# Mutating a nanobody against a MaoC family dehydratase

A phenylalanine on one of the target's helices is the landmark of this site, offering a broad aromatic face to the binder. Nearby lie a methionine on a strand and a helical patch of hydrophobic and charged residues. The target is a MaoC family dehydratase from Alphaproteobacteria, possibly a single domain of it, and the binder is a 118-residue nanobody.

Target sequence: MELRSDVPKIWNYAAFEEGQDLGTSMLSIDDAKLRLWAAIFDRPYCAAKRQPSNSLLISVMMEAYLFVAQPRPPGNIHAGQKLHLSGRAPRMDEALIVTTRVTKKEERKGRKWLTFESRIVSGGDALLTGEILTIWAE

Starting nanobody: QVQLVETGGGLVQPGGSLKLSCAASGSTSGLSSMGWYRQAPGKQRELVATMLSSGSIYSEDSVKGRFTISRDNAKNTVYLQMNSLKPEDTAVYYCNAQRGDFSIDNYWGQGTQVTVSS

Computed backbone of the complex, before any changes:
Amino acid sequence: MELRSDVPKIWNYAAFEEGQDLGTSMLSIDDAKLRLWAAIFDRPYCAAKRQPSNSLLISVMMEAYLFVAQPRPPGNIHAGQKLHLSGRAPRMDEALIVTTRVTKKEERKGRKWLTFESRIVSGGDALLTGEILTIWAE
Amino acid sequence: QVQLVETGGGLVQPGGSLKLSCAASGSTSGLSSMGWYRQAPGKQRELVATMLSSGSIYSEDSVKGRFTISRDNAKNTVYLQMNSLKPEDTAVYYCNAQRGDFSIDNYWGQGTQVTVSS
């Protein structure tokens, strides 16, 4: 007999509800993430100067969103994002608490739109609130 | 890849205590966090407590002071000590592990039932 609660096998458009809280996760910006970030922007990595930029919070937001919305069908489109950076810069290795929810679900002109909101908090400090605008293939 | 096995659930009276264990096996190097989620009947799964590989801990406000997460790195095991249990703590408790890199690897155990009832 299965004892675990069901997790949706696949997050397609129909599985989401407007206003749904998708959950909370904890992430950090560690040395590996900073090295990958530097490589993406073709910049040298300096181990002695390990100060994450505010832009790394975008990667944290995206990781948390993708964490709570998996598995999902292929072919989804990241159509855009809106960011509010109202706090201090992130620090290396600090706990980043991320909550993600669905704020809007709309079919318009044959496209399946979902808007997600992620909030990043650390030690009581709000660091980022982001809206993630997506189009879902099904 | 990574298998997680929870133990320690059961039936307990209000005010009682339980200690959950989650043993990780397989490709456990590079895990960025291990922790506990719970899901009560008819509710969404929620984060209870988690620990980063750095040792940093997060616990939900509703369990702070009552639940303590700890780990034994030699055994790749995390524990959740649950004290002063209340009926609202009744749920299936799931162990979760994440790598936290861009690959978004995420592992879940099968869950262990905790029931707090008179």

Every structure and outcome here is a computed prediction, and none comes from an experiment. Numbering is sequential along each chain and follows no antibody scheme.

Initially, the nanobody's N96, Q98, N106 and W108 surround that phenylalanine, target F67. Its CDR2 covers target M26, and F102 in CDR3 rests on the helical patch. Each round mutates the baseline, meaning the best nanobody so far, and is compared with it.

## Round 1: S to Y at position 54, N to F at position 96

The pair is predicted to bind far worse and is dropped. S54 in CDR2 only grazes target D93, while N96 in CDR3 lies against target F67. Two aromatic rings may be too bulky here, but the variant has no reliable pose to show a clash.

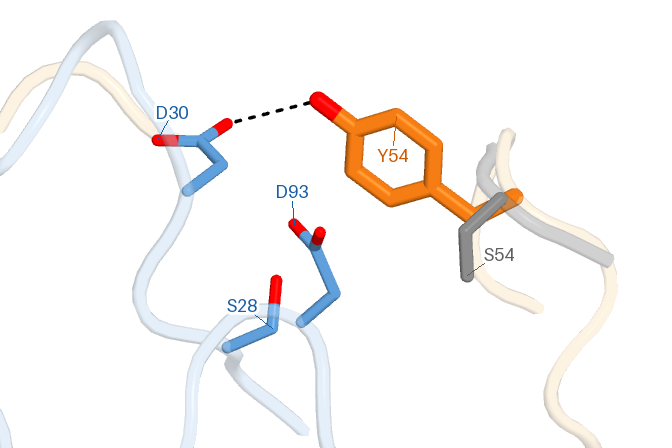
S to Y at position 54 near target S28, D30 and D93, with the old side chain gray, the new one orange and target residues blue. Dashes in these pictures mark polar contacts in a single prediction; the text goes by what most predictions agree on, which may be fewer bonds.

## Round 2: T to Y at position 50, N to K at position 106

These mutations are computed to be unfavorable, so the baseline stays. T50 in CDR2 touches target M26, and N106 in CDR3 touches target F67. Both replacements need more room, though without a dependable model of the complex, crowding is only a guess.

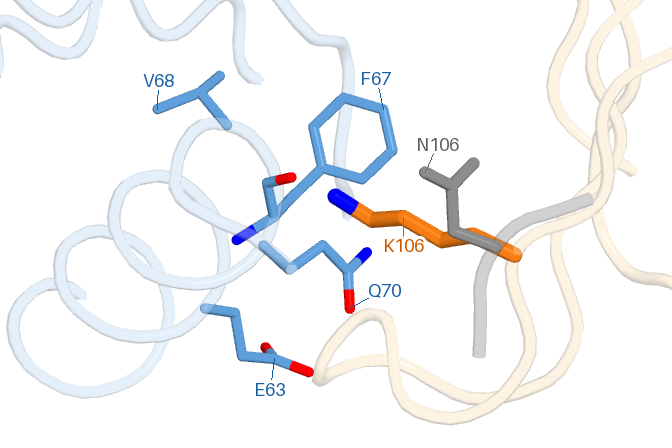
N to K at position 106, overlaid on the baseline pose, near target E63, F67, V68 and Q70.

## Round 3: Q to A at position 98, D to F at position 101

This CDR3 pair is predicted to impair binding and is set aside. Alanine removes most of the side chain that meets target F67. Phenylalanine replaces a charge that brushes target K33 and E63, a polar spot that may suit it poorly. The new contacts are uncertain.

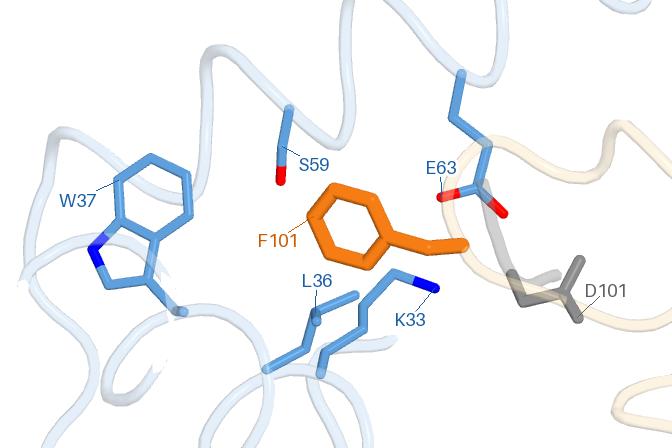
D to F at position 101 near target K33, L36, W37, S59 and E63.

## Round 4: Q to R at position 98, N to D at position 106

The variant is predicted to bind worse and is not kept. Two neutral amides resting on target F67 become opposite charges. No convincing pose emerges, so the contacts cannot say which mutation is responsible.

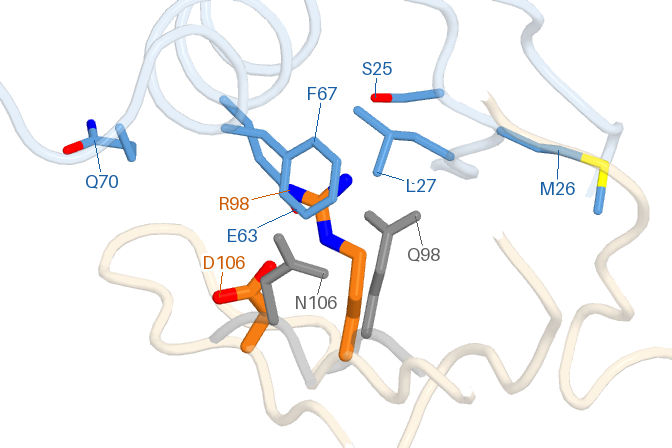
Q to R at position 98 and N to D at position 106 near target E63 and F67.

## Round 5: T to S at position 50, L to F at position 52

Together these are computed to be strongly unfavorable and are discarded. Both CDR2 residues contact target M26, and L52 also reaches target A95. Losing a methyl group and gaining a rigid ring may spoil that fit, though the variant cannot be placed reliably.

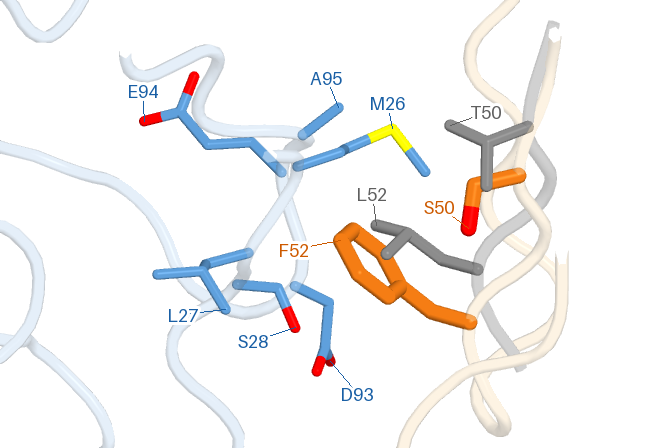
T to S at position 50 and L to F at position 52 near target M26 and A95.

## Round 6: S to P at position 54, G to P at position 100

The two prolines are predicted to be very harmful, leaving the baseline unchanged. S54 only skims target D93, but the backbone of G100 hydrogen-bonds to target K33. Proline restricts backbone angles and could distort either loop, which may explain why no clear pose forms.

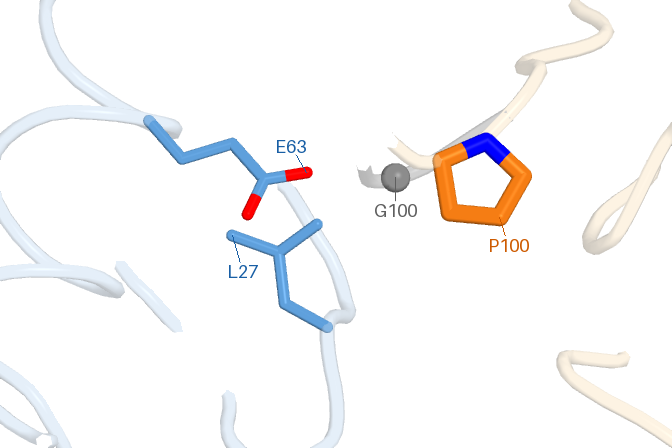
G to P at position 100 near target L27 and E63.

## Round 7: L to R at position 52, Y to A at position 58

Binding is predicted to be much worse, and neither mutation stays. In CDR2, L52 covers target M26 and A95, while Y58 covers target M26 and I97. Adding a charge and removing a ring plausibly weakens this hydrophobic cluster, but the resulting pose is uncertain.

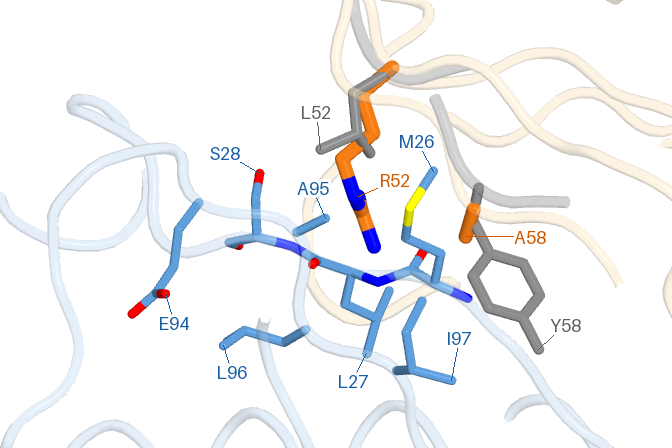
L to R at position 52 and Y to A at position 58, overlaid on the baseline pose, near target M26, A95 and I97.

## Round 8: S to D at position 56, G to M at position 100

This combination is predicted to impair binding severely and is dropped. S56 in CDR2 lightly touches target M26, D93 and A95, so an aspartate might repel D93. Methionine, like proline, could disturb the glycine backbone that bonds to target K33. There is no trustworthy pose to test either idea.

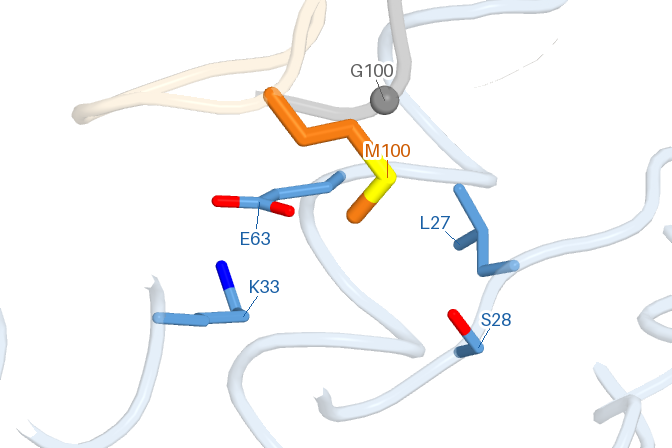
G to M at position 100 near target L27, S28, K33 and E63.

## Round 9: Q to R at position 98, I to A at position 104

The variant is predicted to bind better and becomes the baseline. R98 keeps the contact with target F67, reaches target L27 and forms a salt bridge with target E63. The smaller A104 still meets target L66 and now touches E63 too.

Arginine suits a spot with both a ring and an acid. Yet it also appears in round 4, so its value seems to depend on the accompanying mutation.

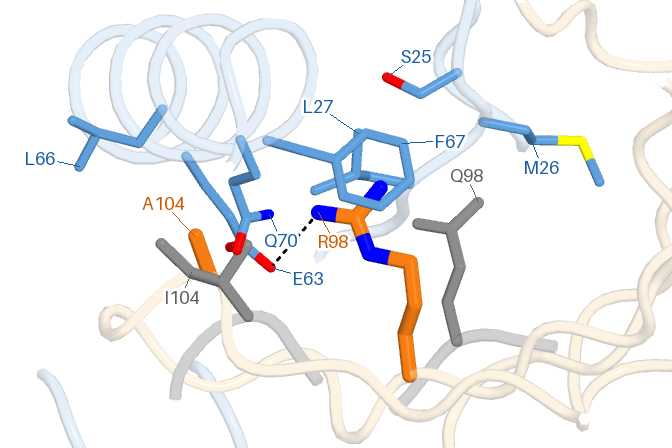
Q to R at position 98 and I to A at position 104 near target L27, E63, L66 and F67.

## Round 10: L to R at position 52, Y to W at position 58

These mutations are computed to be highly unfavorable and are not retained. In the baseline, L52 contacts target M26, L27 and A95, and Y58 contacts target T24, M26 and I97. The variant lacks a credible pose. Arginine at 52, shared with round 7, is a suspect but is never tested alone.

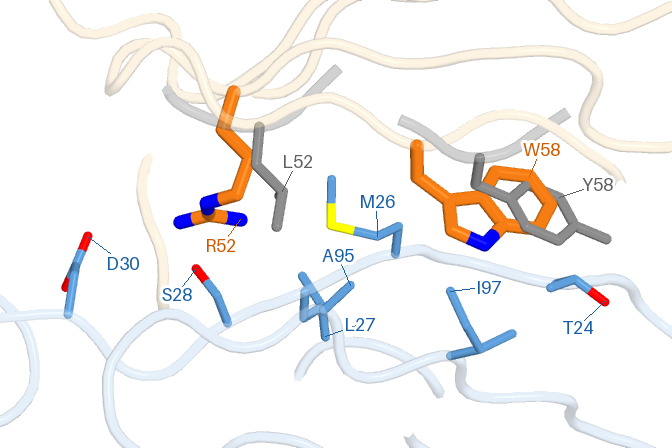
L to R at position 52 and Y to W at position 58 near target T24, M26, A95 and I97.

## Round 11: T to D at position 50, S to G at position 56

The pair is predicted to be helpful and is carried forward. D50 lies against target M26 as threonine did. G56 still grazes M26 but no longer target A95, and the nanobody's A104 loses touch with target L66. These contacts do not explain the gain.

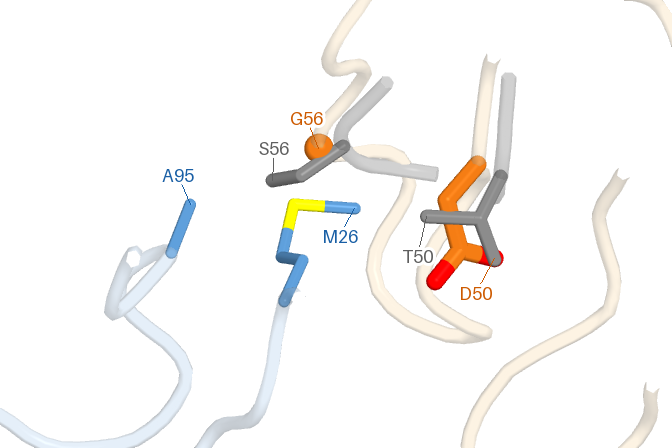
T to D at position 50 and S to G at position 56 near target M26 and A95.

## Round 12: S to N at position 54, D to E at position 105

This variant is predicted to improve binding and takes over as the baseline. Where serine simply rests against target D93, N54 hydrogen-bonds to its backbone. Position 105 in CDR3 has no persistent target contact before or after. The new bond is the likelier cause, though the mutations are not separated.

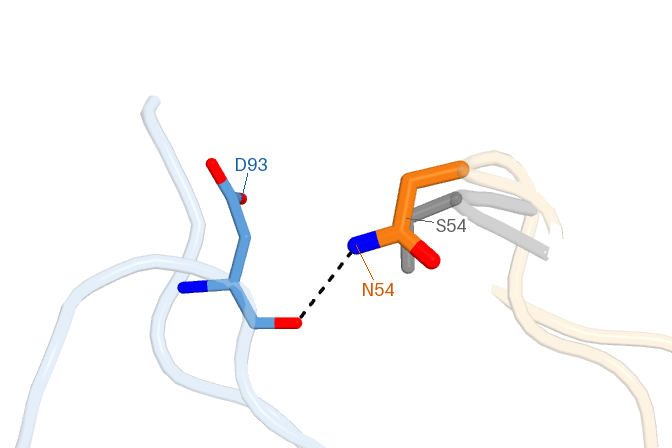
S to N at position 54 beside target D93.

## Round 13: D to Y at position 50, N to K at position 96

The design is predicted to bind far worse, so the baseline holds. D50 sits against target M26, and N96 now just brushes target F67. No reliable pose results. As in rounds 1 and 2, larger side chains at these positions may not fit.

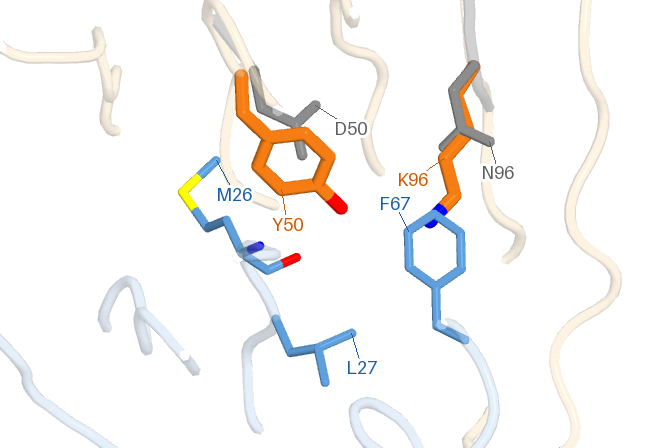
D to Y at position 50 and N to K at position 96, overlaid on the baseline pose, near target M26, L27 and F67.

## Round 14: L to I at position 31, S to A at position 103

The changes are computed to be favorable and join the baseline. Position 31 in CDR1 has no steady target contact either way. Unlike serine, A103 in CDR3 lightly touches target L66. The nanobody's A104 gains target F67, while its R98 loses target L27. A small shift of CDR3 may account for the result.

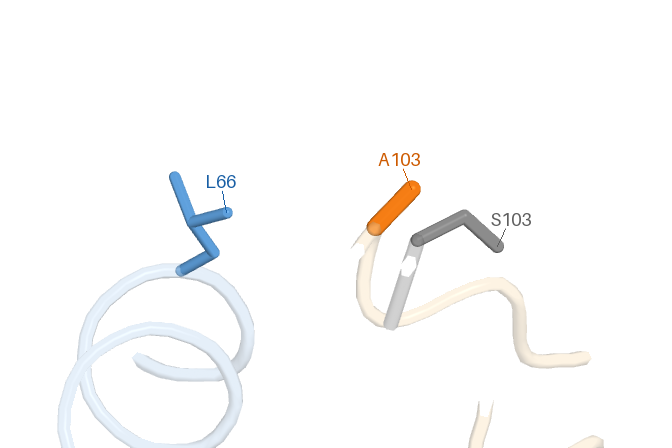
S to A at position 103 beside target L66.

## Round 15: Y to F at position 58, F to M at position 102

The pair is predicted to be very harmful and is left out. F58 keeps tyrosine's contacts with target M26 and I97. M102 retains target L36, W37, I40 and S59 but loses K33 and L56, suggesting that methionine fills this patch less well than a ring.

The nanobody's N96 and A104 also leave target F67, and A104 leaves target L66, a contact it had regained. R98 recovers target L27 and the salt bridge to target E63, which had lapsed, but this evidently does not compensate.

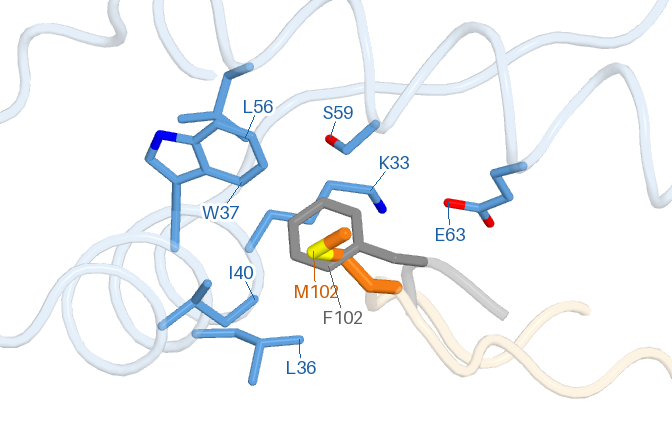
F to M at position 102 among target K33, L36, W37, I40, L56, S59 and E63.

## The final design

The best design is the round 14 variant, carrying the mutations of rounds 9, 11, 12 and 14. It is predicted to bind far better than the starting nanobody, and its interface is modelled with confidence.

Final nanobody: QVQLVETGGGLVQPGGSLKLSCAASGSTSGISSMGWYRQAPGKQRELVADMLSNGGIYSEDSVKGRFTISRDNAKNTVYLQMNSLKPEDTAVYYCNARRGDFAAENYWGQGTQVTVSS

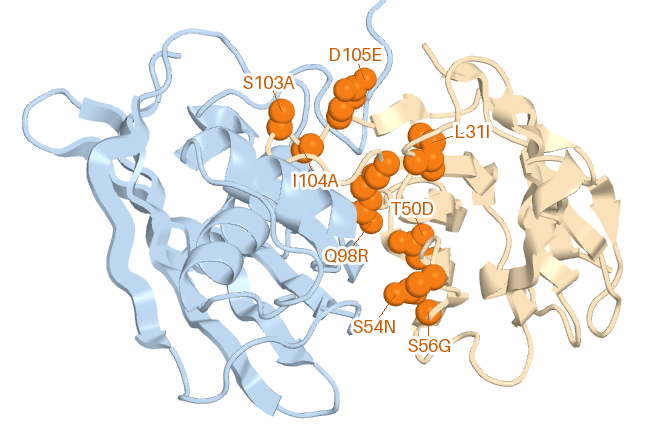
The final complex, with the target pale blue, the nanobody pale orange and side chains that differ from the start as orange spheres.

## What this target wants

The predictions favor three main contact areas. The nanobody's F102 spans target K33, L36, W37, I40, L56 and S59, and appears to need its aromatic ring. Target M26 is covered by the nanobody's D50, L52 and Y58, favoring a compact residue, an aliphatic one and an aromatic one respectively. Target F67 is surrounded by the nanobody's Y37, N96, R98, A104, N106 and W108. Here the favored combination is short amides at 96 and 106, arginine at 98 and alanine at 104, although the arginine's salt bridge is absent from the final model.

Hydrogen bonds line the edges, from the nanobody's G100 backbone to target K33, its N54 to the backbone of target D93, and its Q44 to target Q20 and the backbone of D21. The nanobody's D101 remains near the like charge of target E63.

The predictions disfavor variants with tyrosine at 50, arginine or phenylalanine at 52, tyrosine or proline at 54, larger residues at 96, charges at 106, or replacements for G100 or F102. Because every mutation comes paired with another, each of these preferences is an inference.